# Fitting a minibinder to a proteasome assembly chaperone

How can a small helical protein cover an oily patch without stranding the polar groups around it? This site poses that problem, with hydrophobic side chains on β-strands bordered by loops that mix charged, polar and nonpolar residues. The target is a proteasome assembly chaperone 4-like protein from Cecidomyiini, possibly a single domain of it.

Target sequence: MSSVQTESTTLPSSSSNDDATIEKVESHWRGHFFTAEISEELYTFRVLKMNQSLFIYIGQFENEVLDELAMSVPVEDFVSTTIIGTLHGCDSQELAQQFTRRLKKQVFVSCNIPSNNLTRLMLVKRIAEEMKNVPDAF

Starting binder, 78 residues: SEKEKEKKKFIRKMKALAAVFISQLYKTGEISKETAKKAKEKFEKFIEKAAKGGDNKKLIDEFFDALEEEFGEEIKEN

The two are predicted to dock like this:
Amino acid sequence: MSSVQTESTTLPSSSSNDDATIEKVESHWRGHFFTAEISEELYTFRVLKMNQSLFIYIGQFENEVLDELAMSVPVEDFVSTTIIGTLHGCDSQELAQQFTRRLKKQVFVSCNIPSNNLTRLMLVKRIAEEMKNVPDAF
Amino acid sequence: SEKEKEKKKFIRKMKALAAVFISQLYKTGEISKETAKKAKEKFEKFIEKAAKGGDNKKLIDEFFDALEEEFGEEIKEN
């Protein structure tokens, strides 16, 4: 039903064979990158602030990989889920839940470092410090 | 080779990440379904092309740069 209605509007738009024009996006995403040394290891952090959510990537400085992705939403019990990777030993899911609880918005986390409770605590602390120092990036 | 296996796995994961971000824009109503489709195709082609360079860090850098370029905040108000 290629609706003949268009005719009644003035749009002969006959030439609409162009790609459906990529509409102007109202997003105001902002990237933020920083590094930090934790227990003599250098880590890379990449933050992407999206309009209604936040993405945090954590990797090793000279060997960045993409092994995990999880997210959490600010609803009752801070529901979370794993999107990339396995459910076993997934630090990303726990971190997403922690940050969603702190920020009260949807957070995606991609944590790509070996699992370690001490390192995880220090990573969270360092990210929280960055949130205080550069709040507009979160 | 093992290098190629790892590279293919990495590309697949990067494409999944791009799909998540673009789906987020669609779910929040920021872009239409058609725009989301075009954006996914654009980023998948970008990822495949950039991955031929072979450096994961560079691909990740370029990927986030492209996201910010496509959907990022315009330099404006102050």
């Amino acid at each position: 039903m290629s609706s003949v209605q268009t005719e009644s509007t003035t749009l002969p738009s006959s030439s609409s064979n162009d790609d459906a024009t990529i509409e102007k996006v109202e997003s105001h995403w902002r990237g933020h990158f920083f590094t930090a040394e934790i227990s003599e290891e250098l880590y890379t952090f990449r933050v992407l602030k999206m309009n209604q959510s936040l993405f945090i990537y954590i990797g090793q400085f000279e060997n960045e990989v993409l092994d995990e992705l999880a997210m959490s939403v600010p609803v009752e019990d801070f529901v979370s889920t794993t999107i990339i990777g396995t459910l076993h030993g997934c630090d990303s899911q726990e971190l997403a839940q922690q940050f969603t609880r702190r920020l009260k918005k949807q957070v995606f986390v991609s944590c790509n470092i070996p699992s370690n409770n001490l390192t995880r605590l220090m990573l969270v602390k360092r990210i929280a410090e960055e949130m205080k120092n550069v709040p507009d990036a979160f | 080779s093992e290098k190629e296996k790892e590279k293919k796995k990495f590309i697949r994961k990067m494409k999944a990440l791009a799909a998540v971000f673009i789906s987020q824009l669609y779910k929040t109503g920021e872009i239409s379904k058609e725009t989301a489709k075009k954006a996914k195709e654009k980023f998948e082609k970008f990822i495949e092309k950039a991955a031929k360079g072979g450096d994961n860090k560079k691909l990740i850098d370029e990927f986030f740069d492209a996201l910010e370029e496509e959907f990022g905040e315009e330099i404006k108000e102050n």

All structures and outcomes here are computed predictions, untested by experiment. Each variant is built on the best design so far and compared with it.

## 1. Binder position 30

The variant has isoleucine in place of Glu30, a loop residue that hydrogen-bonds to the target's Asn51. It is predicted to bind far worse and is dropped. The binder shifts, and isoleucine only grazes target Trp29, Ser53 and Gln106. A hydrocarbon side chain cannot supply the lost hydrogen bond, which probably matters at this polar edge.

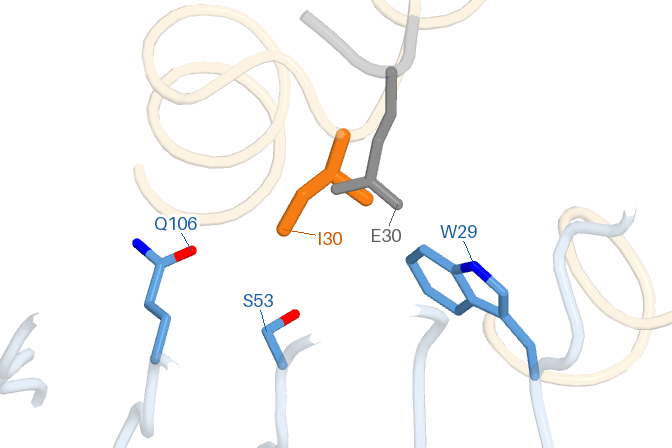
Isoleucine in place of Glu30 near target Trp29, Ser53 and Gln106, with the old binder overlaid on the new pose (old side chain gray, new orange, target blue). These views use one predicted model apiece and draw its polar contacts as dashes; the discussion ignores those that don't recur across predictions.

## 2. Binder positions 30 and 68

Asparagine goes in place of Glu30, partner of target Asn51, and threonine in place of Glu68, which hydrogen-bonds from helix 3 to the backbone of target Gly31. Predicted binding is reduced, so neither stays. In a shifted pose, asparagine bonds to the backbone of target Asn51 and Gln52, while threonine hardly reaches the target. Losing either glutamate's reach or charge could be responsible.

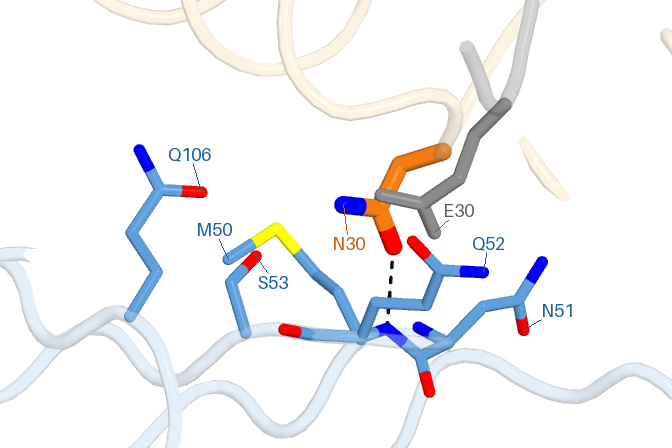
Asparagine in place of Glu30, overlaid near target Asn51 and Gln52.

## 3. Binder positions 17 and 73

This variant puts methionine in place of Leu17, which packs from helix 1 against target Phe55, Leu66 and Leu69, and alanine in place of Glu73, a loop residue touching target His28 and Trp29. It ranks about the same and is not kept. The pose moves, methionine lies against target Asp67, Glu68, Leu69 and Ile84, and alanine makes no lasting contact. New packing may offset what is lost.

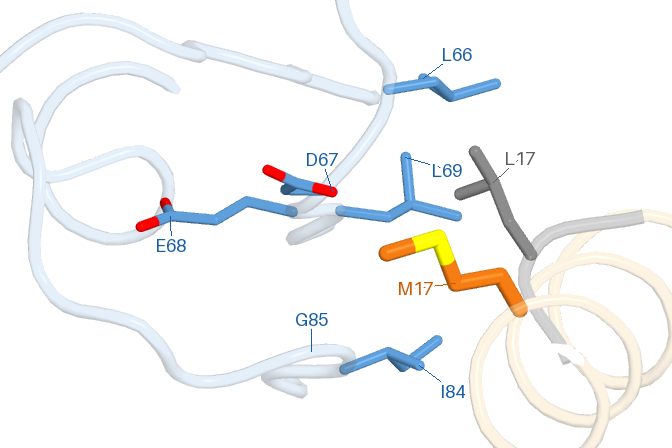
Methionine in place of Leu17, overlaid near target Asp67, Leu69 and Ile84.

## 4. Binder positions 21 and 25

Helix 1 receives leucine in place of Phe21 and phenylalanine in place of Leu25. The old ring contacts target Trp29, Leu48, Met50 and Phe55, and the old leucine contacts Trp29. The modelled interface improves, making this the best design so far. As the binder resettles, Leu21 rests on target Phe55 and Phe25 on Trp29 and Met50. Redistributing bulk may seat the helix better, though neither mutation is tested alone.

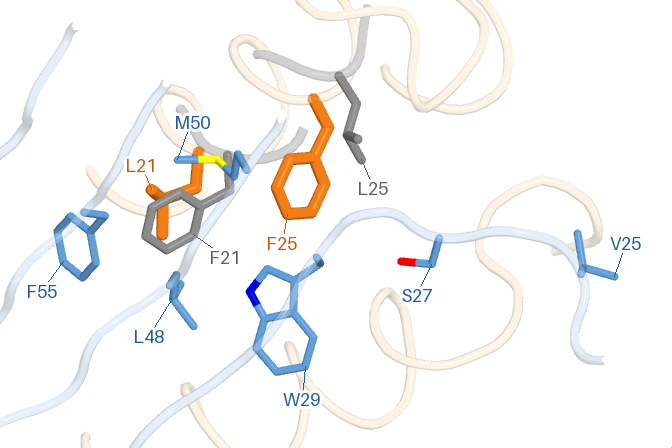
Leucine in place of Phe21 and phenylalanine in place of Leu25, beside target Trp29, Met50 and Phe55.

## 5. Binder positions 13 and 24

Arginine goes in place of Lys13, which lies on target Leu66 and Ile84, and proline in place of Gln24, which packs against target Met50 and Phe108 and hydrogen-bonds to Ser53 and Gln106. The variant ranks far worse and is discarded. Arginine adds a salt bridge to target Asp67, but the pose changes and proline merely brushes Phe108. Proline forfeits both hydrogen bonds and tends to distort helices, making it a plausible but unproven cause.

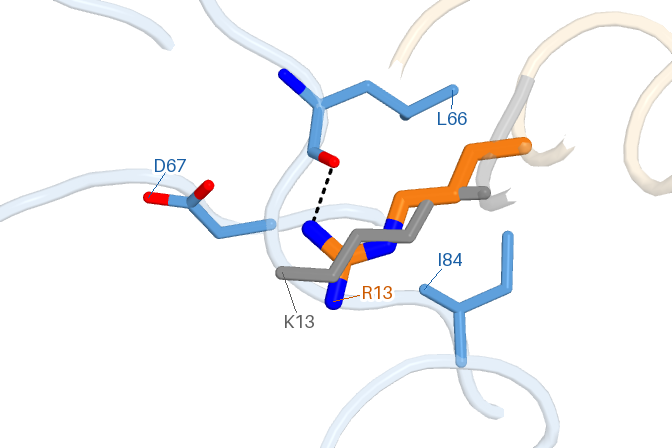
Arginine in place of Lys13, beside target Leu66, Asp67 and Ile84.

## 6. Binder positions 60 and 73

Here methionine stands in place of Ile60, which packs from helix 3 against target Glu64 and Val65, and leucine in place of Glu73, now scarcely touching target Ser27. Predicted binding is essentially unchanged, and neither is retained. Methionine reaches target Arg46, Tyr57 and Glu64, and leucine meets His28. After two neutral variants, binder position 73 looks tolerant.

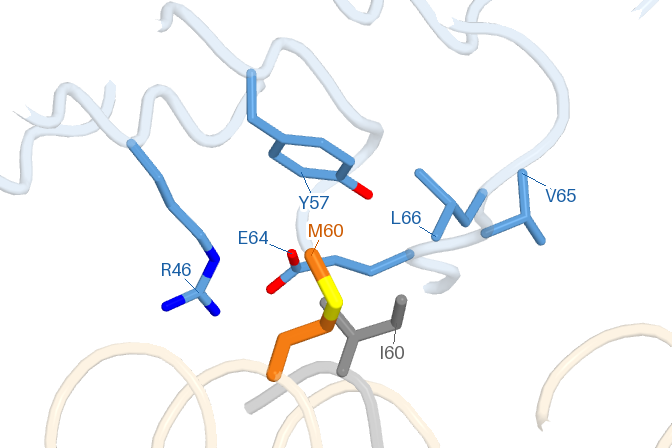
Methionine in place of Ile60, near target Arg46, Tyr57 and Glu64.

## 7. Binder positions 16 and 64

The mutations are glycine in place of Ala16, which touches target Ile84, and methionine in place of Phe64, which covers target Arg46, Leu48, Phe55 and Tyr57. The modelled interface deteriorates sharply, and both are dropped. The binder moves, glycine has no stable contact, and methionine keeps the ring's partners except Tyr57. Glycine may loosen helix 1, and a flexible chain may cover the strands less well than a flat ring.

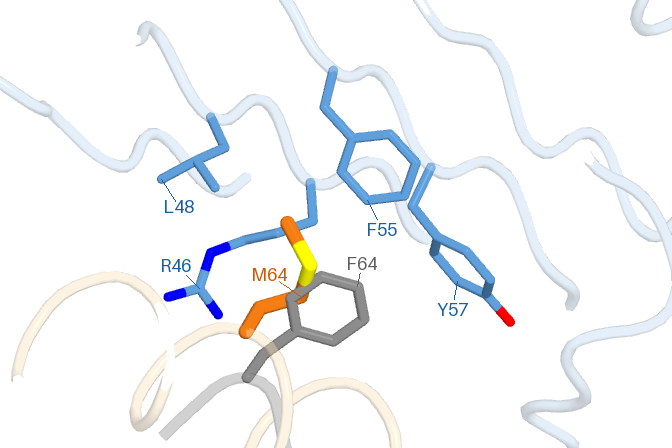
Methionine in place of Phe64, against target Arg46, Leu48, Phe55 and Tyr57.

## 8. Binder positions 56 and 64

Helix 3 takes aspartate in place of Asn56, which grazes target Glu64, and tyrosine in place of Phe64, the ring over target Leu48 and Phe55. This variant is predicted to bind far worse and is set aside. No reliable binding arrangement emerges, so its contacts cannot be read. Aspartate might repel the target's Glu64, or the tyrosine hydroxyl might be buried without a partner.

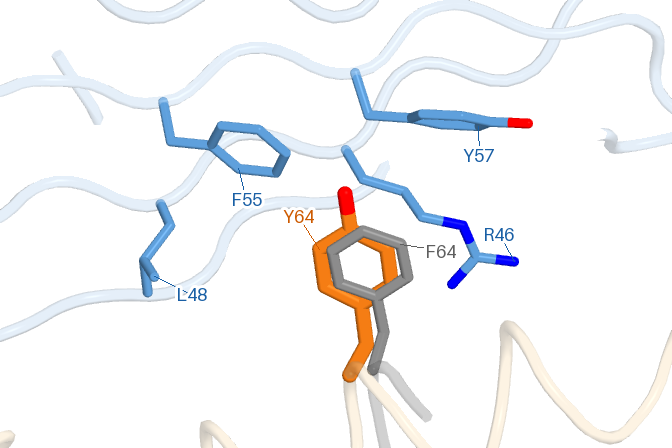
Tyrosine in place of Phe64, with target Arg46, Leu48, Phe55 and Tyr57.

## 9. Binder position 57

The variant carries glutamine in place of Lys57, a helix 3 residue that touches target Glu62 and Asn63 and bonds to the Glu62 backbone. The mutation is expected to enhance affinity and joins the best design so far. Glutamine hydrogen-bonds to the backbone of target Asn63 and Glu64, and to the Glu64 side chain. An amide both donates and accepts hydrogen bonds, which seems to suit this acidic loop better than lysine's charge.

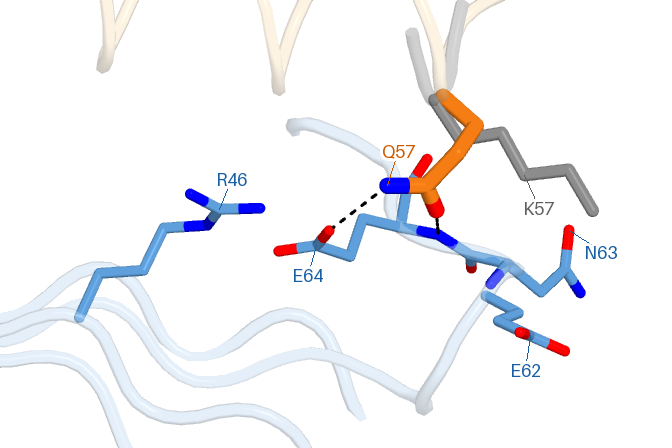
Glutamine in place of Lys57, beside target Glu62, Asn63 and Glu64.

## 10. Binder positions 30 and 67

Arginine goes in place of Glu30, now bonded to the backbone of target Asn51, and methionine in place of Leu67, which skims target Trp29. The variant ranks worse and is not kept. Methionine packs against Trp29, while arginine touches Asn51 without the hydrogen bond. The charge reversal is a likely liability, although methionine may contribute.

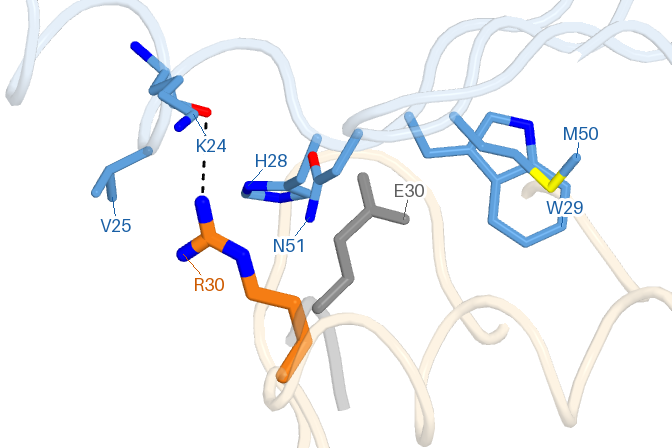
Arginine in place of Glu30, near target His28, Met50 and Asn51.

## 11. Binder positions 13 and 14

Helix 1 gets arginine in place of Lys13 and isoleucine in place of Met14. Both old residues lie against target Leu66, and the lysine also against Ile84. Predicted binding is greatly reduced, so the pair is dropped. In the shifted pose, arginine pairs with target Asp67 but gives up the packing, and isoleucine hardly meets Leu66. The salt bridge appears not to compensate for lost hydrophobic contact.

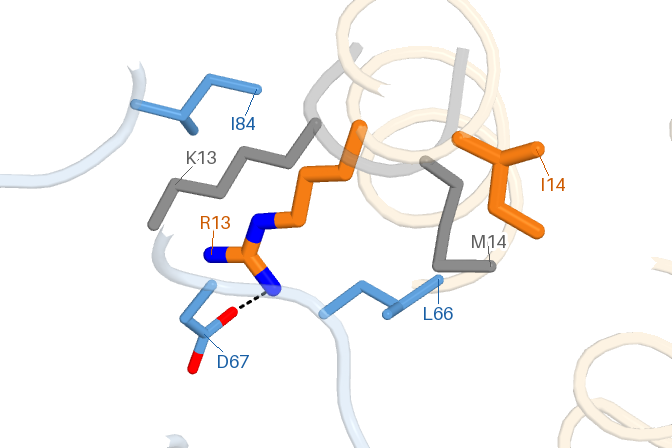
Arginine in place of Lys13 and isoleucine in place of Met14, near target Leu66, Asp67 and Ile84.

## 12. Binder positions 16 and 30

This variant has isoleucine in place of Ala16, which touches target Ile84, and aspartate in place of Glu30, which bonds to target Asn51. It ranks about level, and the best design so far stands. Isoleucine maintains the Ile84 contact, while aspartate leaves Asn51 for target His28. Negative charge at binder position 30 may therefore matter more than that particular bond, unless isoleucine masks a loss.

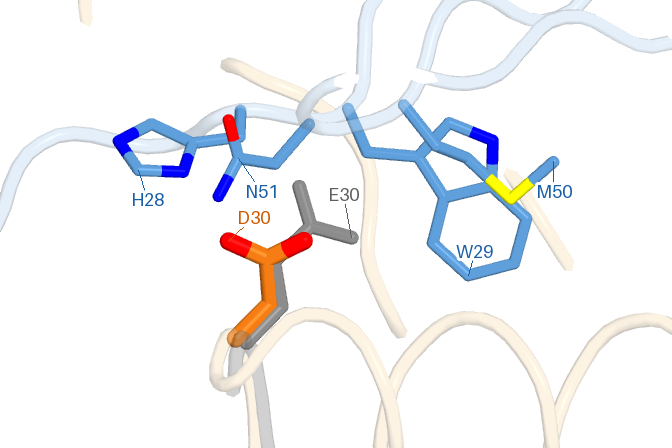
Aspartate in place of Glu30, near target His28 and Asn51.

## 13. Binder positions 30 and 60

Leucine goes in place of both Glu30, bonded to target Asn51, and Ile60, which rests on target Glu64 and Val65. The pair is expected to reduce affinity steeply and is discarded. Leu30 packs against target Met50, Asn51 and Ser53, and Leu60 against Arg46, Tyr57 and Glu64, but helix 1 slips and loses contacts with Ile84 and Phe55. Variant 1 suggests that swapping the acid for a hydrocarbon could be enough.

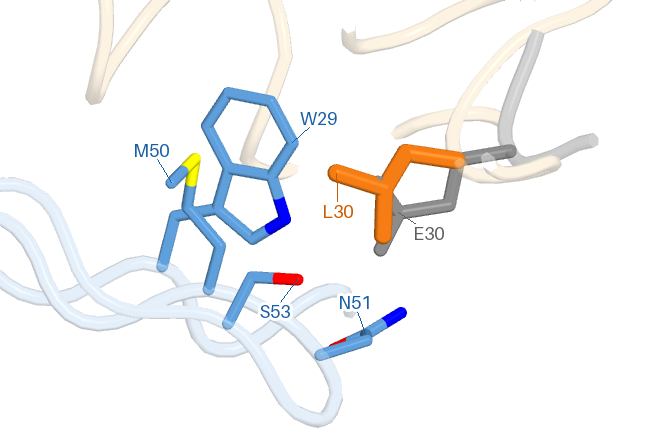
Leucine in place of Glu30, overlaid near target Met50, Asn51 and Ser53.

## 14. Binder positions 25 and 61

The mutations are leucine in place of Phe25, which contacts target Trp29, Leu48 and Met50, and glutamate in place of Asp61, which forms a salt bridge with target Arg46 near the like-charged Glu64. Predicted binding is improved, and this becomes the best design so far.

The restored Leu25 holds target Trp29 and Met50. Binder Leu21, Phe64 and Leu67 gain packing on target Met50, Leu48 and Trp29, respectively, so the smaller residue may let the surfaces close. Glu61 loses the salt bridge and stays near target Glu64, so its contacts explain no gain.

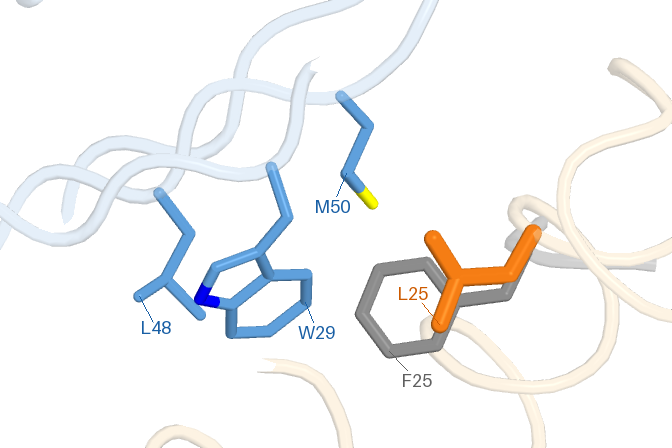
Leucine in place of Phe25, against target Trp29, Leu48 and Met50.

## 15. Binder positions 28 and 71

Serine stands in place of Thr28, which touches target Asn51, and isoleucine in place of Phe71, which lies on target Trp29. The modelled interface holds roughly steady, and neither is carried forward. Serine moves to target Gln52 and isoleucine still meets Trp29, suggesting that this contact needs no aromatic ring.

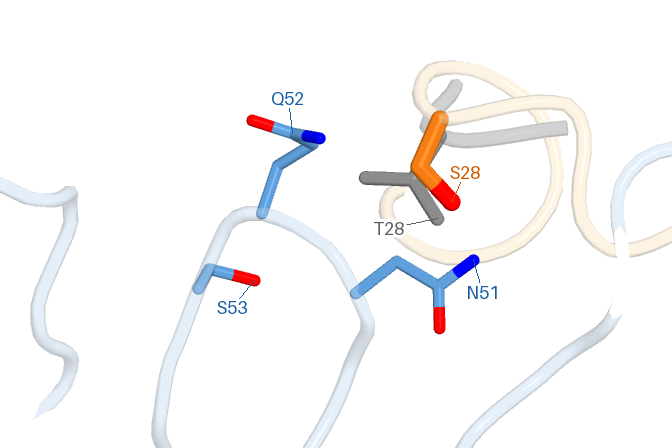
Serine in place of Thr28, near target Asn51, Gln52 and Ser53.

## 16. Binder position 77

The variant has asparagine in place of Glu77, a loop residue with no lasting target contact. Predicted binding is about the same, and the mutation is not kept. Asparagine also finds no steady partner, so the position probably lies outside the interface.

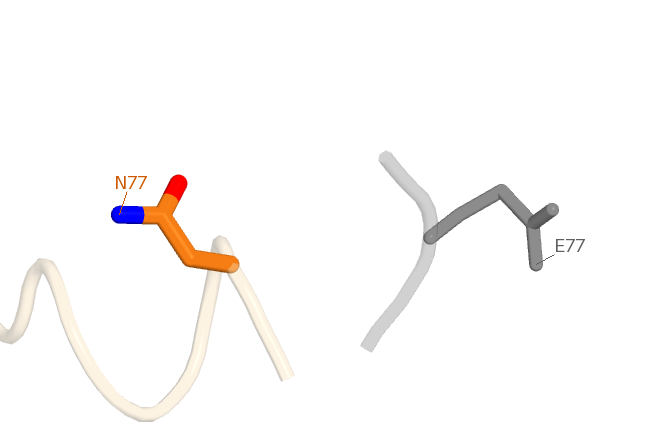
Asparagine in place of Glu77, overlaid, with no target residue close enough to draw.

## 17. Binder positions 24 and 72

Glutamate goes in place of Gln24, which hydrogen-bonds to target Ser53 and Gln106, and alanine in place of Gly72, a loop residue grazing target Trp29. The variant ranks far worse and is dropped. Glutamate keeps glutamine's contacts, so these do not explain the decline. Alanine loses touch with the target, and binder Glu30 and Glu68 lose their bonds to target Asn51 and Trp29. A partly buried charge or a strained loop could be the cause.

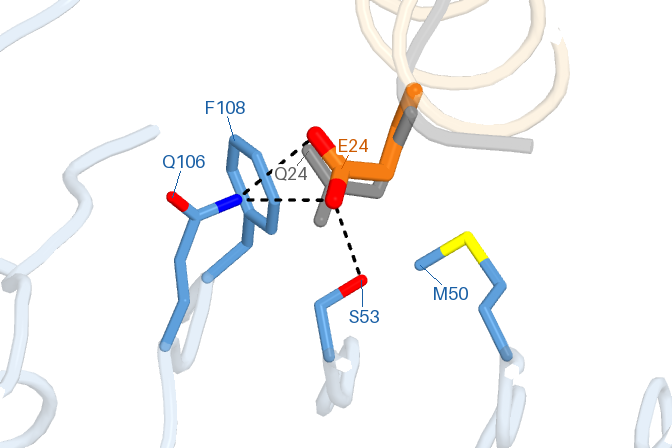
Glutamate in place of Gln24, beside target Met50, Ser53, Gln106 and Phe108.

## What the predictions favor

The best design overall is variant 14, with leucine in place of Phe21, glutamine in place of Lys57 and glutamate in place of Asp61. It is predicted to bind far better than the start, with a confidently modelled interface.

Final sequence: SEKEKEKKKFIRKMKALAAVLISQLYKTGEISKETAKKAKEKFEKFIEKAAKGGDNQKLIEEFFDALEEEFGEEIKEN

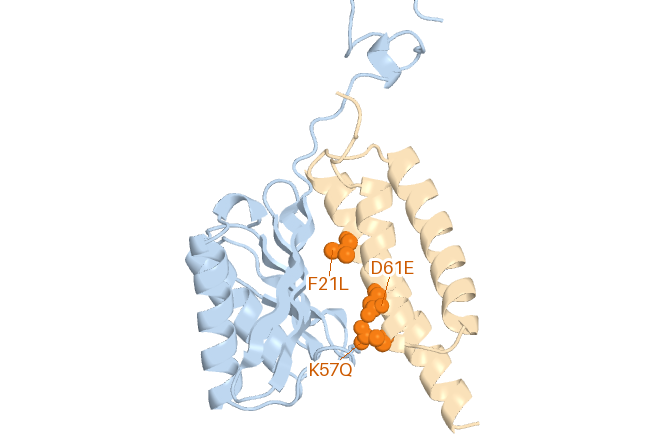
The final complex, with the target pale blue, the binder pale orange and side chains that differ from the start as orange spheres.

The predictions favor a hydrophobic center. Binder Leu17, Val20, Leu21 and Leu25 together cover target Trp29, Met50, Phe55, Leu66, Leu69 and Phe108, with leucine preferred at 21 and 25 in the combinations tried. Binder Phe64 spans the strands, Leu67 and Phe71 meet target Trp29, and Phe10, Lys13, Met14 and Ala16 cover target Leu66 and Ile84.

At the rim, they favor hydrogen bonds from the binder: an amide at 57 for the target's Glu62–Glu64 loop, glutamine at 24 for target Ser53 and Gln106, and an acid at 30 near target His28 and Asn51.

The clearest thing to avoid is a hydrophobic residue at binder position 30. Replacing binder Gln24 or Phe64, or introducing arginine at 13 or glycine at 16, also looks risky, though each is tested only alongside another mutation. Binder positions 73 and 77 appear free to vary.